# Mutating an antibody Fv against UPF0235 protein A2Y67_01160

The target was UPF0235 protein A2Y67_01160 from the Parcubacteria group.

Target sequence: MAEKIFHIKVVPNAKINKIVEEKDNFFKIKLNAPAIENKANLALIEFLSRHFKIAKSRIELIKGQKSRNKIVKVNL

Starting Fv, each chain numbered sequentially: VH: DVQLQESGPSLVKPSQTLSLTCSVTGDSITNKFWSWIRKFPGNRLEYMGYVLNFDEAVYNPSLKSRISITRDTSKNQYYLDLNSVTTEDTATYYCANLRLDYWGQGTLVTVSA VL: DIVLTQSPATLSVTPGNSVSLSCRASQSVSNRLHWYQQKSHESPRLLIKYASTLESGIPSRFSGSGSGTDFTLSINSVETEDFGMYFCQQDLDDPSTFGGGTKLEIK

Computed backbone of the complex, before any changes:
Amino acid sequence: MAEKIFHIKVVPNAKINKIVEEKDNFFKIKLNAPAIENKANLALIEFLSRHFKIAKSRIELIKGQKSRNKIVKVNL
Amino acid sequence: DVQLQESGPSLVKPSQTLSLTCSVTGDSITNKFWSWIRKFPGNRLEYMGYVLNFDEAVYNPSLKSRISITRDTSKNQYYLDLNSVTTEDTATYYCANLRLDYWGQGTLVTVSA
Amino acid sequence: DIVLTQSPATLSVTPGNSVSLSCRASQSVSNRLHWYQQKSHESPRLLIKYASTLESGIPSRFSGSGSGTDFTLSINSVETEDFGMYFCQQDLDDPSTFGGGTKLEIK
């Protein structure tokens, strides 16, 4: 298992969930979720769970709960 | 090992901008995330914000548009700018990593006329 | 903002005795509660992360417990180097916040 920490920039209110930019420790992700704090965060965790094919419990929002710029820990 | 060191003026006049530098040694600041914290007289700690990739930053809403946290990867430094200071901004300022397990030694900044 | 209330504000103890320090959150922080020690003229030092996980290099006489809103830092057989300030910190919700601290002093 490997722990990875990502900087994630979220674009809420999108029509689909999609990674639109990717670099070493960074994703820019469009989310089909309103810009409301809890809903965007839940949608992000679900999207990353599917993307990495891991349980949601292996994904932790470390920082940026109320920001488009989030830091997320993932245990792969 | 990673070491962080704050530098900047110890005295700033009201209405001016408080500017501090954090120098990081023993690791690169690139692809890692870095924080500023301050401790007021009376032992109250406040998390000020942190800087991310591409000079993106996240700030404590209590500081709103007064705060800017930036970095210079070529110097392995990151910076705090706090605008329009008052005596209530008198504090010891710390730089730290994101998870707050590495801290600088702190620098006292007094805001006084 | 999540308010962390630490009690007591000051705790006087004779070295060799054990103490418990309290931190109460205004709403649940799950296990995202961390403990720091700060001695005079020093930076904070992380002691306990995630409520109960001892940070590497911290003596085993320190331990943490609790979840949700009520958390305890315990120090078994206090040593003279343990005197100073103790802070709790939450990082579940932005902005991250700190408790007001407990001063541990010699009796």

All structures and outcomes here were computed, and none was checked by experiment.

Candidate 1. The variant with heavy Phe33→Leu, Leu52→Tyr and Leu98→Pro was predicted to bind far less strongly. All three original side chains had rested against target Ile71, and heavy Phe33 and Leu52 also met target His7. The variant could not be placed reliably on the target. Disruption of this hydrophobic cluster was plausible, but no single mutation could be blamed.

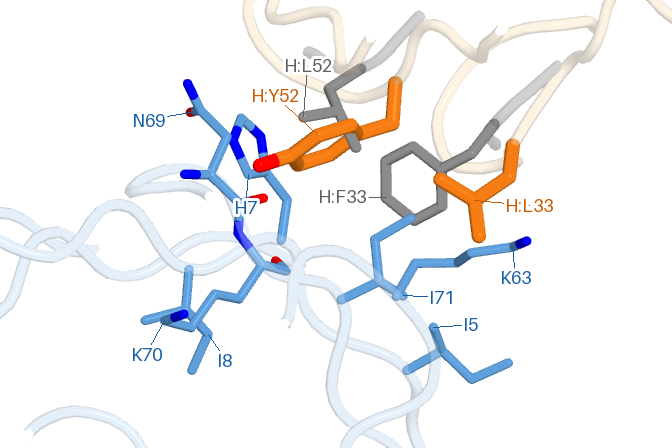
Heavy Phe33→Leu and Leu52→Tyr, with old side chains gray, new ones orange and target residues, including Ile5, His7 and Ile71, blue. Here and below, any dashes link polar atoms that lie close in one sampled model; the description keeps to bonds found in a majority of the models.

Candidate 2. Heavy Lys32→Ala had essentially no effect on predicted binding and was not kept. Neither side chain held a steady contact with the target, and the gains and losses elsewhere apparently balanced out.

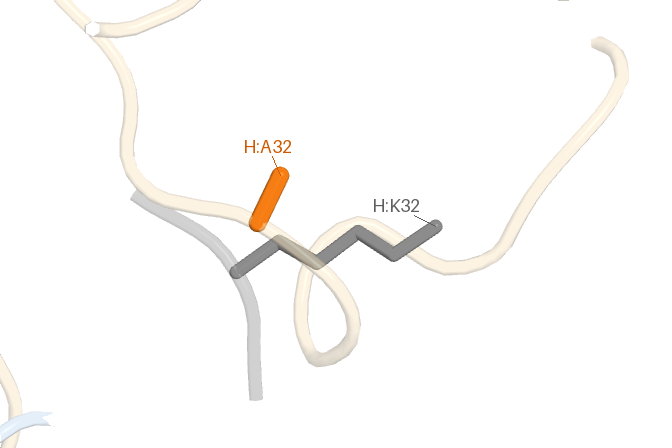
Heavy Lys32→Ala, with no target residue near enough to draw.

Candidate 3. Modelling suggested that heavy Leu52→Trp severely hindered recognition of the target. Leucine had nestled against target His7, Asn69 and Ile71, whereas tryptophan gave no dependable complex. Its rigid double ring was probably too large for the space.

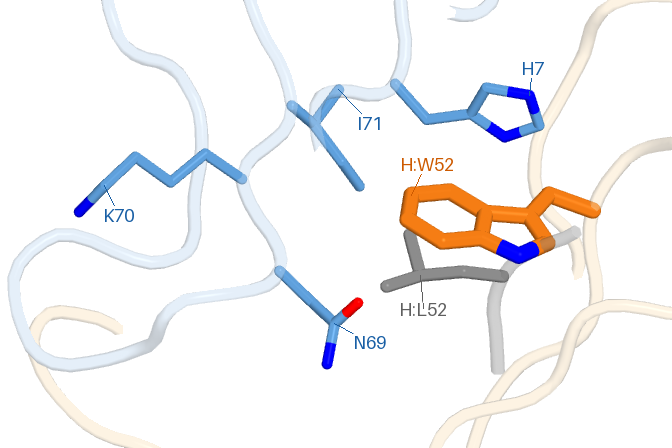
Heavy Leu52→Trp beside target His7, Asn69 and Ile71.

Candidate 4. For heavy Phe54→Val, predicted binding weakened relative to the best design so far. Phenylalanine had lain against target Lys23 and Phe26. Valine kept target Phe26 and met His7 but lost Lys23, suggesting that a short branched side chain covered this surface less well than a ring.

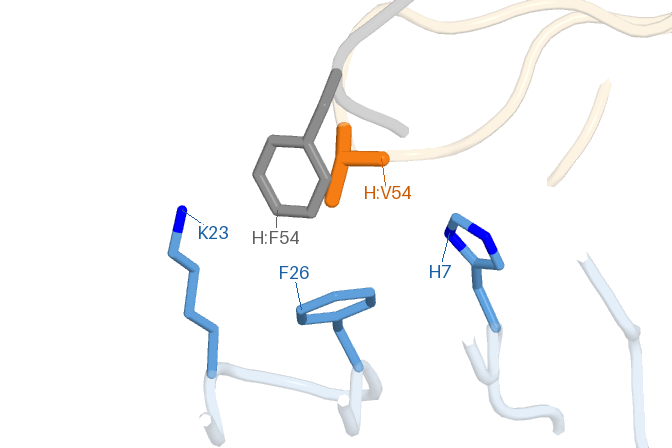
Heavy Phe54→Val beside target His7, Lys23 and Phe26.

Candidate 5. Heavy Leu98→Lys greatly weakened the modelled interaction. Leucine in CDR-H3 had contacted target Lys63 and Ile71, and no trustworthy arrangement emerged with lysine. A positive charge was probably costly in a nonpolar site next to another lysine.

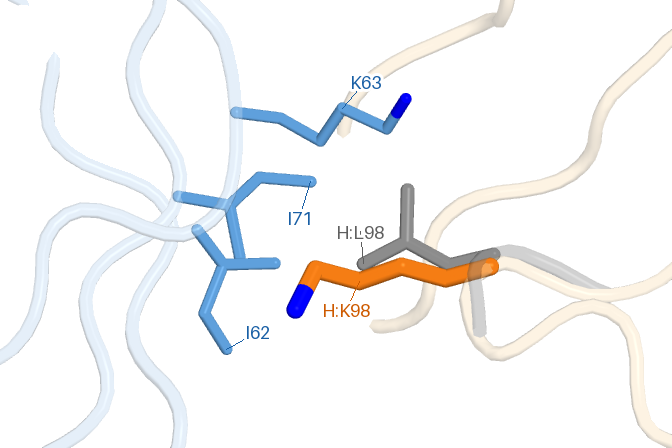
Heavy Leu98→Lys beside target Ile62, Lys63 and Ile71.

Candidate 6. The variant with light Asp91→Gln and Asp94→Tyr was expected to bind much less strongly. Light Asp91 had only grazed target Ile62 and Lys63, while light Asp94 had hydrogen-bonded to the backbone of target Gly64 and Gln65. The new contacts could not be determined. Removing two acids beside this lysine-bearing stretch may have spoiled both hydrogen bonding and charge matching.

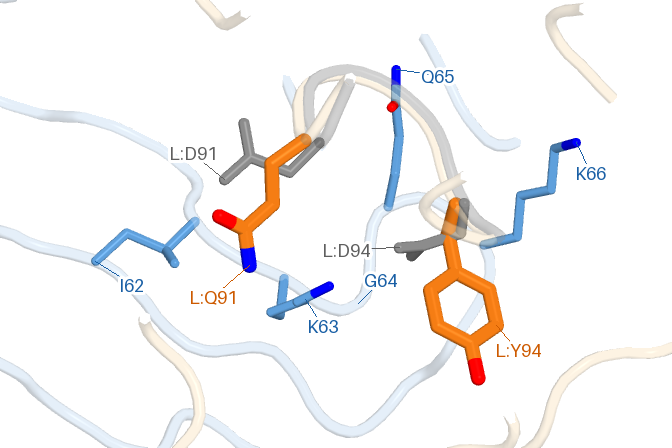
Light Asp91→Gln and Asp94→Tyr along target Ile62 to Lys66.

Candidate 7. Light Asp93→Ala with Asp94→Val was computed to be strongly unfavorable. The mutations removed, respectively, the salt-bridge partner of target Lys66 and the side chain bonded to the adjacent target backbone. No reliable complex resulted. CDR-L3 appeared to need acidic character, although neither substitution was tested alone.

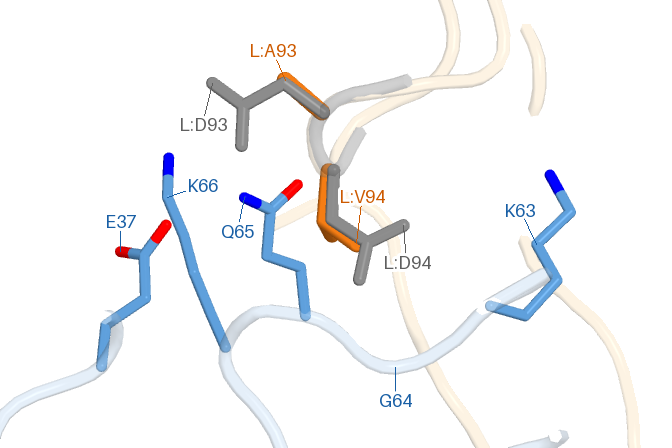
Light Asp93→Ala and Asp94→Val near target Lys63 to Lys66.

Candidate 8. Modelling suggested that heavy Leu98→Ile enhanced recognition, and this became the best design so far. Isoleucine kept the contact with target Lys63 and traded Ile71 for Ile62. Elsewhere, light Leu92 and Asp93 settled against target Gln65 and Lys66, while light Arg32 lost its salt bridge to target Glu60. Branching closer to the backbone probably improved the fit while keeping the site nonpolar.

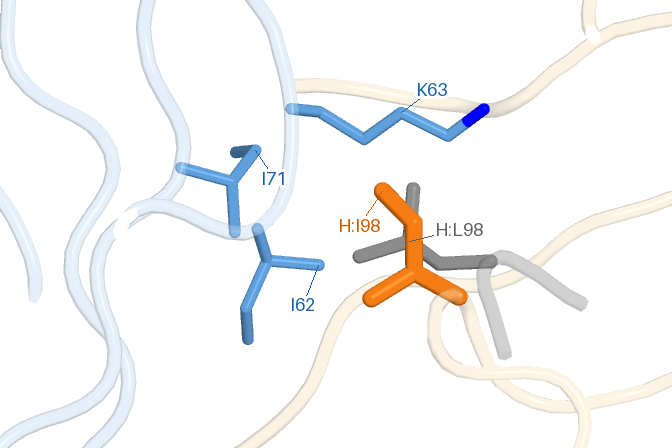
Heavy Leu98→Ile beside target Ile62, Lys63 and Ile71.

Candidate 9. For heavy Leu52→Phe with light Tyr50→Glu, predicted binding fell far below that of the best design so far. Heavy Phe52 retained target His7 but lost Asn69 and Ile71. Light Tyr50 had hydrogen-bonded to target Glu60, and its replacement put two negative charges together. Repulsion and a poorly fitting ring could both have contributed.

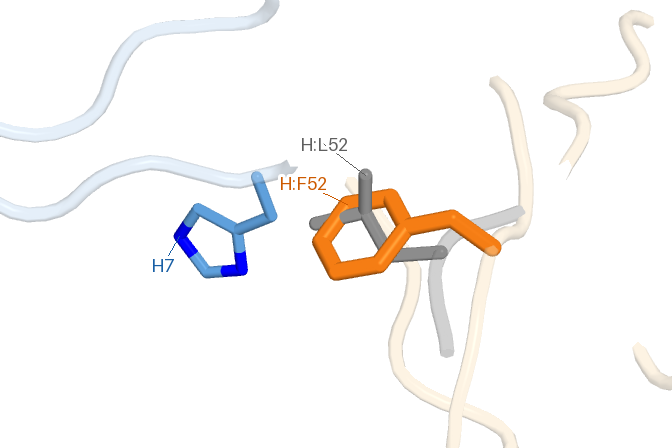
Heavy Leu52→Phe beside target His7.

Candidate 10. Heavy Asn53→Ser with light Glu55→Leu and Ser96→Asp strengthened the modelled interaction, and all three were carried forward. Heavy Ser53 hydrogen-bonded to target His7 through backbone and side chain, where asparagine had bonded to target Asn25. Light Ser96 had scarcely reached target Lys63, whereas aspartate formed a salt bridge with it, taking over from light Asp94. Light position 55 had no steady contact before or after. Either new polar pairing might have explained the gain.

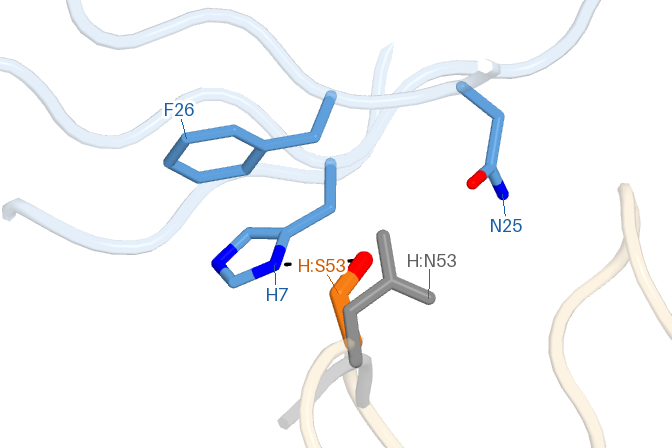
Heavy Asn53→Ser beside target His7, Asn25 and Phe26.

Candidate 11. The variant with heavy Thr30→Ser and light Tyr50→Asn and Asp91→Thr was predicted to bind less strongly. Light Asn50 preserved the hydrogen bond to target Glu60 but not the tyrosine's packing. Heavy position 30 lost a faint contact with target Asn25, and light position 91 stayed peripheral. The missing ring was one possible cause, though heavy Ile98 also slipped off target Ile62.

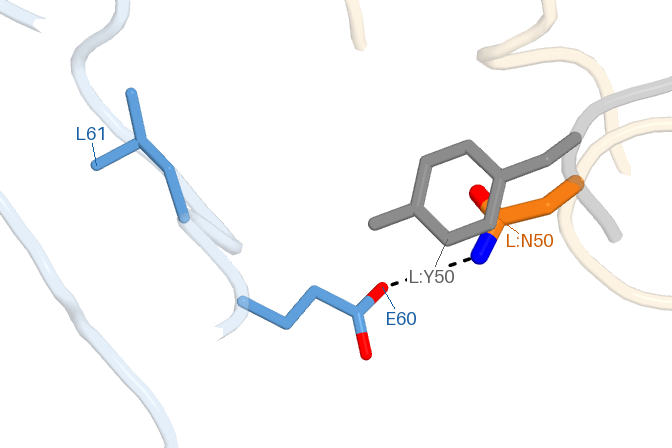
Light Tyr50→Asn beside target Glu60 and Leu61.

Candidate 12. Heavy Phe33→Tyr, Leu52→Ile and Arg99→Tyr had little net effect on predicted binding and were not kept. Heavy Tyr33 preserved the ring's packing and added hydrogen bonds to the backbone of target His7 and Asn25. Heavy Ile52 lost target Asn69 and Ile71, while heavy Tyr99 gave up a salt bridge to target Glu3, escaped repulsion from Lys73 and reached Ile5. Gains and losses may have cancelled.

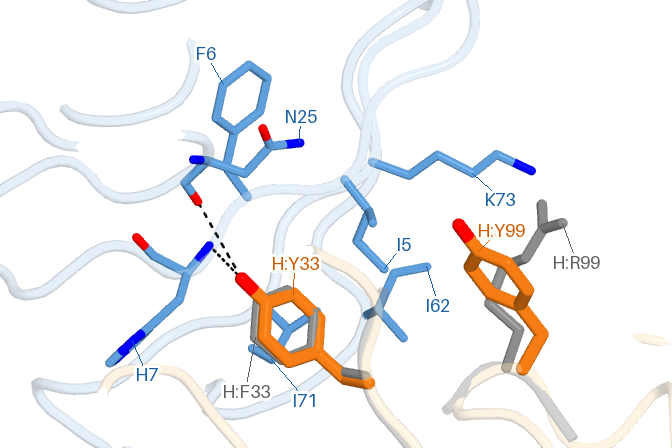
Heavy Phe33→Tyr and Arg99→Tyr near target Ile5, His7, Asn25, Ile62 and Lys73.

Candidate 13. Modelling suggested that heavy Arg99→Phe with light Asp91→Leu hindered recognition. Phenylalanine lay against target Ile5 and Ile62 but lacked arginine's contacts with Glu3 and Lys73, and heavy Ile98 lost target Ile62. Light position 91 still only brushed the target. Removing the like-charge pairing with target Lys73 was evidently not enough in this combination.

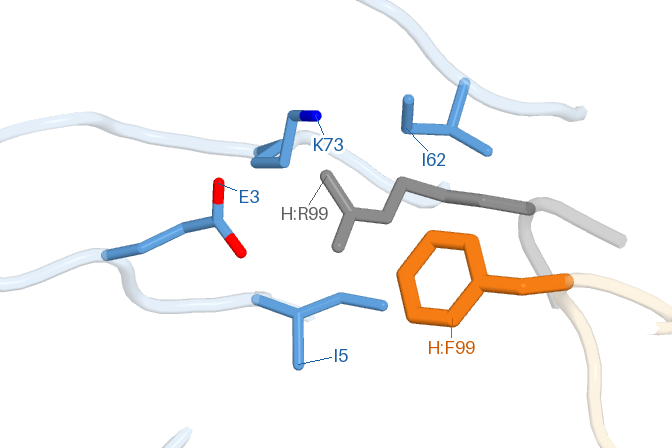
Heavy Arg99→Phe beside target Glu3, Ile5, Ile62 and Lys73.

Candidate 14. For heavy Phe33→Val and Tyr50→Phe with light Asp93→Glu, predicted binding weakened relative to the best design so far. Heavy Phe33 had spanned target Ile5, Phe6, His7 and Ile71, but valine reached only Ile71. Heavy Phe50 still met target Lys63, and light Glu93 kept the salt bridge to target Lys66. The lost ring was therefore the likeliest cause, though it was not isolated.

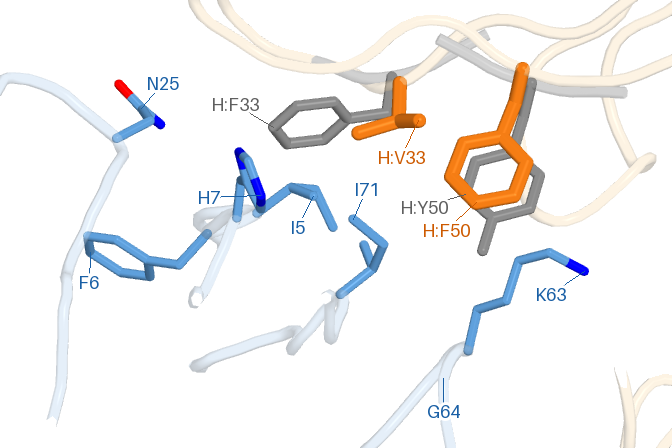
Heavy Phe33→Val and Tyr50→Phe near target Ile5, Phe6, His7, Lys63 and Ile71.

Candidate 15. Heavy Phe33→Val, Leu52→Ile and Ser53→Pro greatly weakened the modelled interaction. Valine retained only target Ile71, and isoleucine only target His7. Proline, which has neither a hydroxyl nor a backbone NH, lost all of serine's contacts with target His7. Packing and hydrogen bonding seemed to have eroded together around one target strand.

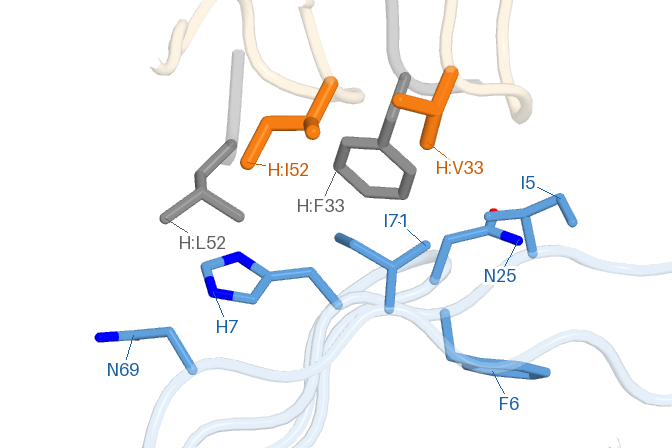
Heavy Phe33→Val and Leu52→Ile near target Ile5, His7, Asn69 and Ile71.

Candidate 16. The variant with heavy Trp34→Val and Arg99→Ser was predicted to bind more strongly, and both mutations were kept. Serine only skimmed target Ile62 and Lys73, shedding arginine's salt bridge to Glu3 along with its repulsion from Lys73. Heavy position 34 had no steady contact in either form. Meanwhile, heavy Thr30 reached target Glu3, heavy Lys32 formed a salt bridge with target Asp24, and heavy Ile98 gained target Ile71. The smaller side chains may have let neighboring residues settle closer, but their contributions could not be separated.

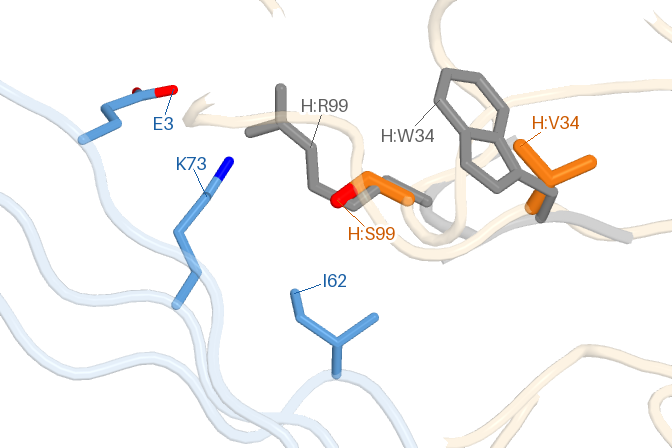
Heavy Trp34→Val and Arg99→Ser, shown with target Glu3, Ile62 and Lys73.

Candidate 17. Light Ser30→Gly with Leu92→Tyr was computed to be roughly neutral and was not adopted. Light position 30 had no steady contact either way. Light Tyr92 leaned on target Lys66 where leucine had leaned on Gln65, apparently an even exchange.

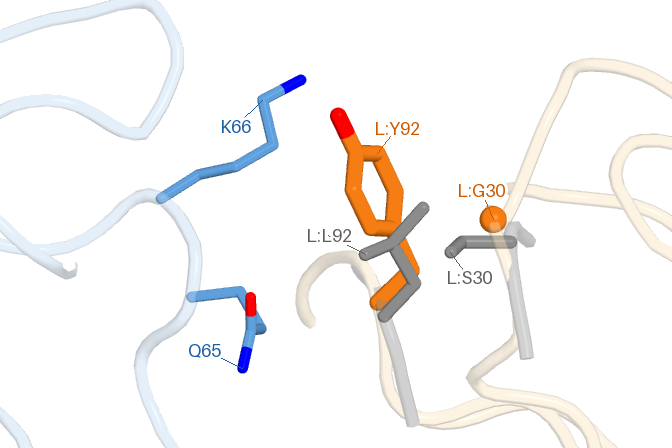
Light Ser30→Gly and Leu92→Tyr, shown with target Gln65 and Lys66.

Candidate 16 was the best design overall, carrying heavy Trp34→Val, Asn53→Ser, Leu98→Ile and Arg99→Ser, and light Glu55→Leu and Ser96→Asp. It was predicted to bind far better than the starting Fv, with a confidently modelled interface.

Final Fv: VH: DVQLQESGPSLVKPSQTLSLTCSVTGDSITNKFVSWIRKFPGNRLEYMGYVLSFDEAVYNPSLKSRISITRDTSKNQYYLDLNSVTTEDTATYYCANISLDYWGQGTLVTVSA VL: DIVLTQSPATLSVTPGNSVSLSCRASQSVSNRLHWYQQKSHESPRLLIKYASTLLSGIPSRFSGSGSGTDFTLSINSVETEDFGMYFCQQDLDDPDTFGGGTKLEIK

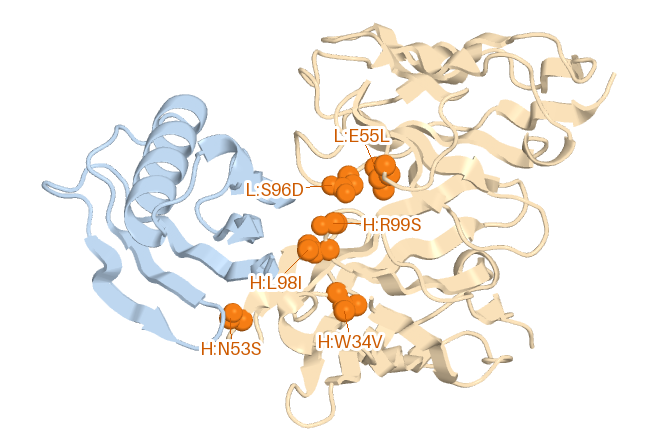
The final complex, with the target pale blue, the binder pale orange and side chains that differ from the start as orange spheres.

The predictions favored a closely fitted hydrophobic center over target Ile5, His7, Ile62 and Ile71, made by an aromatic ring at heavy 33, leucine at heavy 52 and isoleucine at heavy 98. Beside it, phenylalanine at heavy 54 covered target Lys23 and Phe26. Favored combinations also included serine at heavy 53, hydrogen-bonded to target His7, and smaller residues at heavy 34 and 99.

Around that center, the predictions favored complementary charges. Acids at heavy 56, light 93 and light 96 paired with target Lys9, Lys66 and Lys63, respectively, and heavy Lys32 paired with target Asp24. Target Glu60 was met by a salt bridge from light Lys49 and by packing and a hydrogen bond from light Tyr50.

Single mutations argued against tryptophan at heavy 52, valine at heavy 54 and lysine at heavy 98. With less certainty, because the mutations came in groups, the predictions also disfavored other aromatics at heavy 52, losing the ring at heavy 33, proline at heavy 53 or 98, an acid facing target Glu60, and stripping the aspartates from light CDR-L3.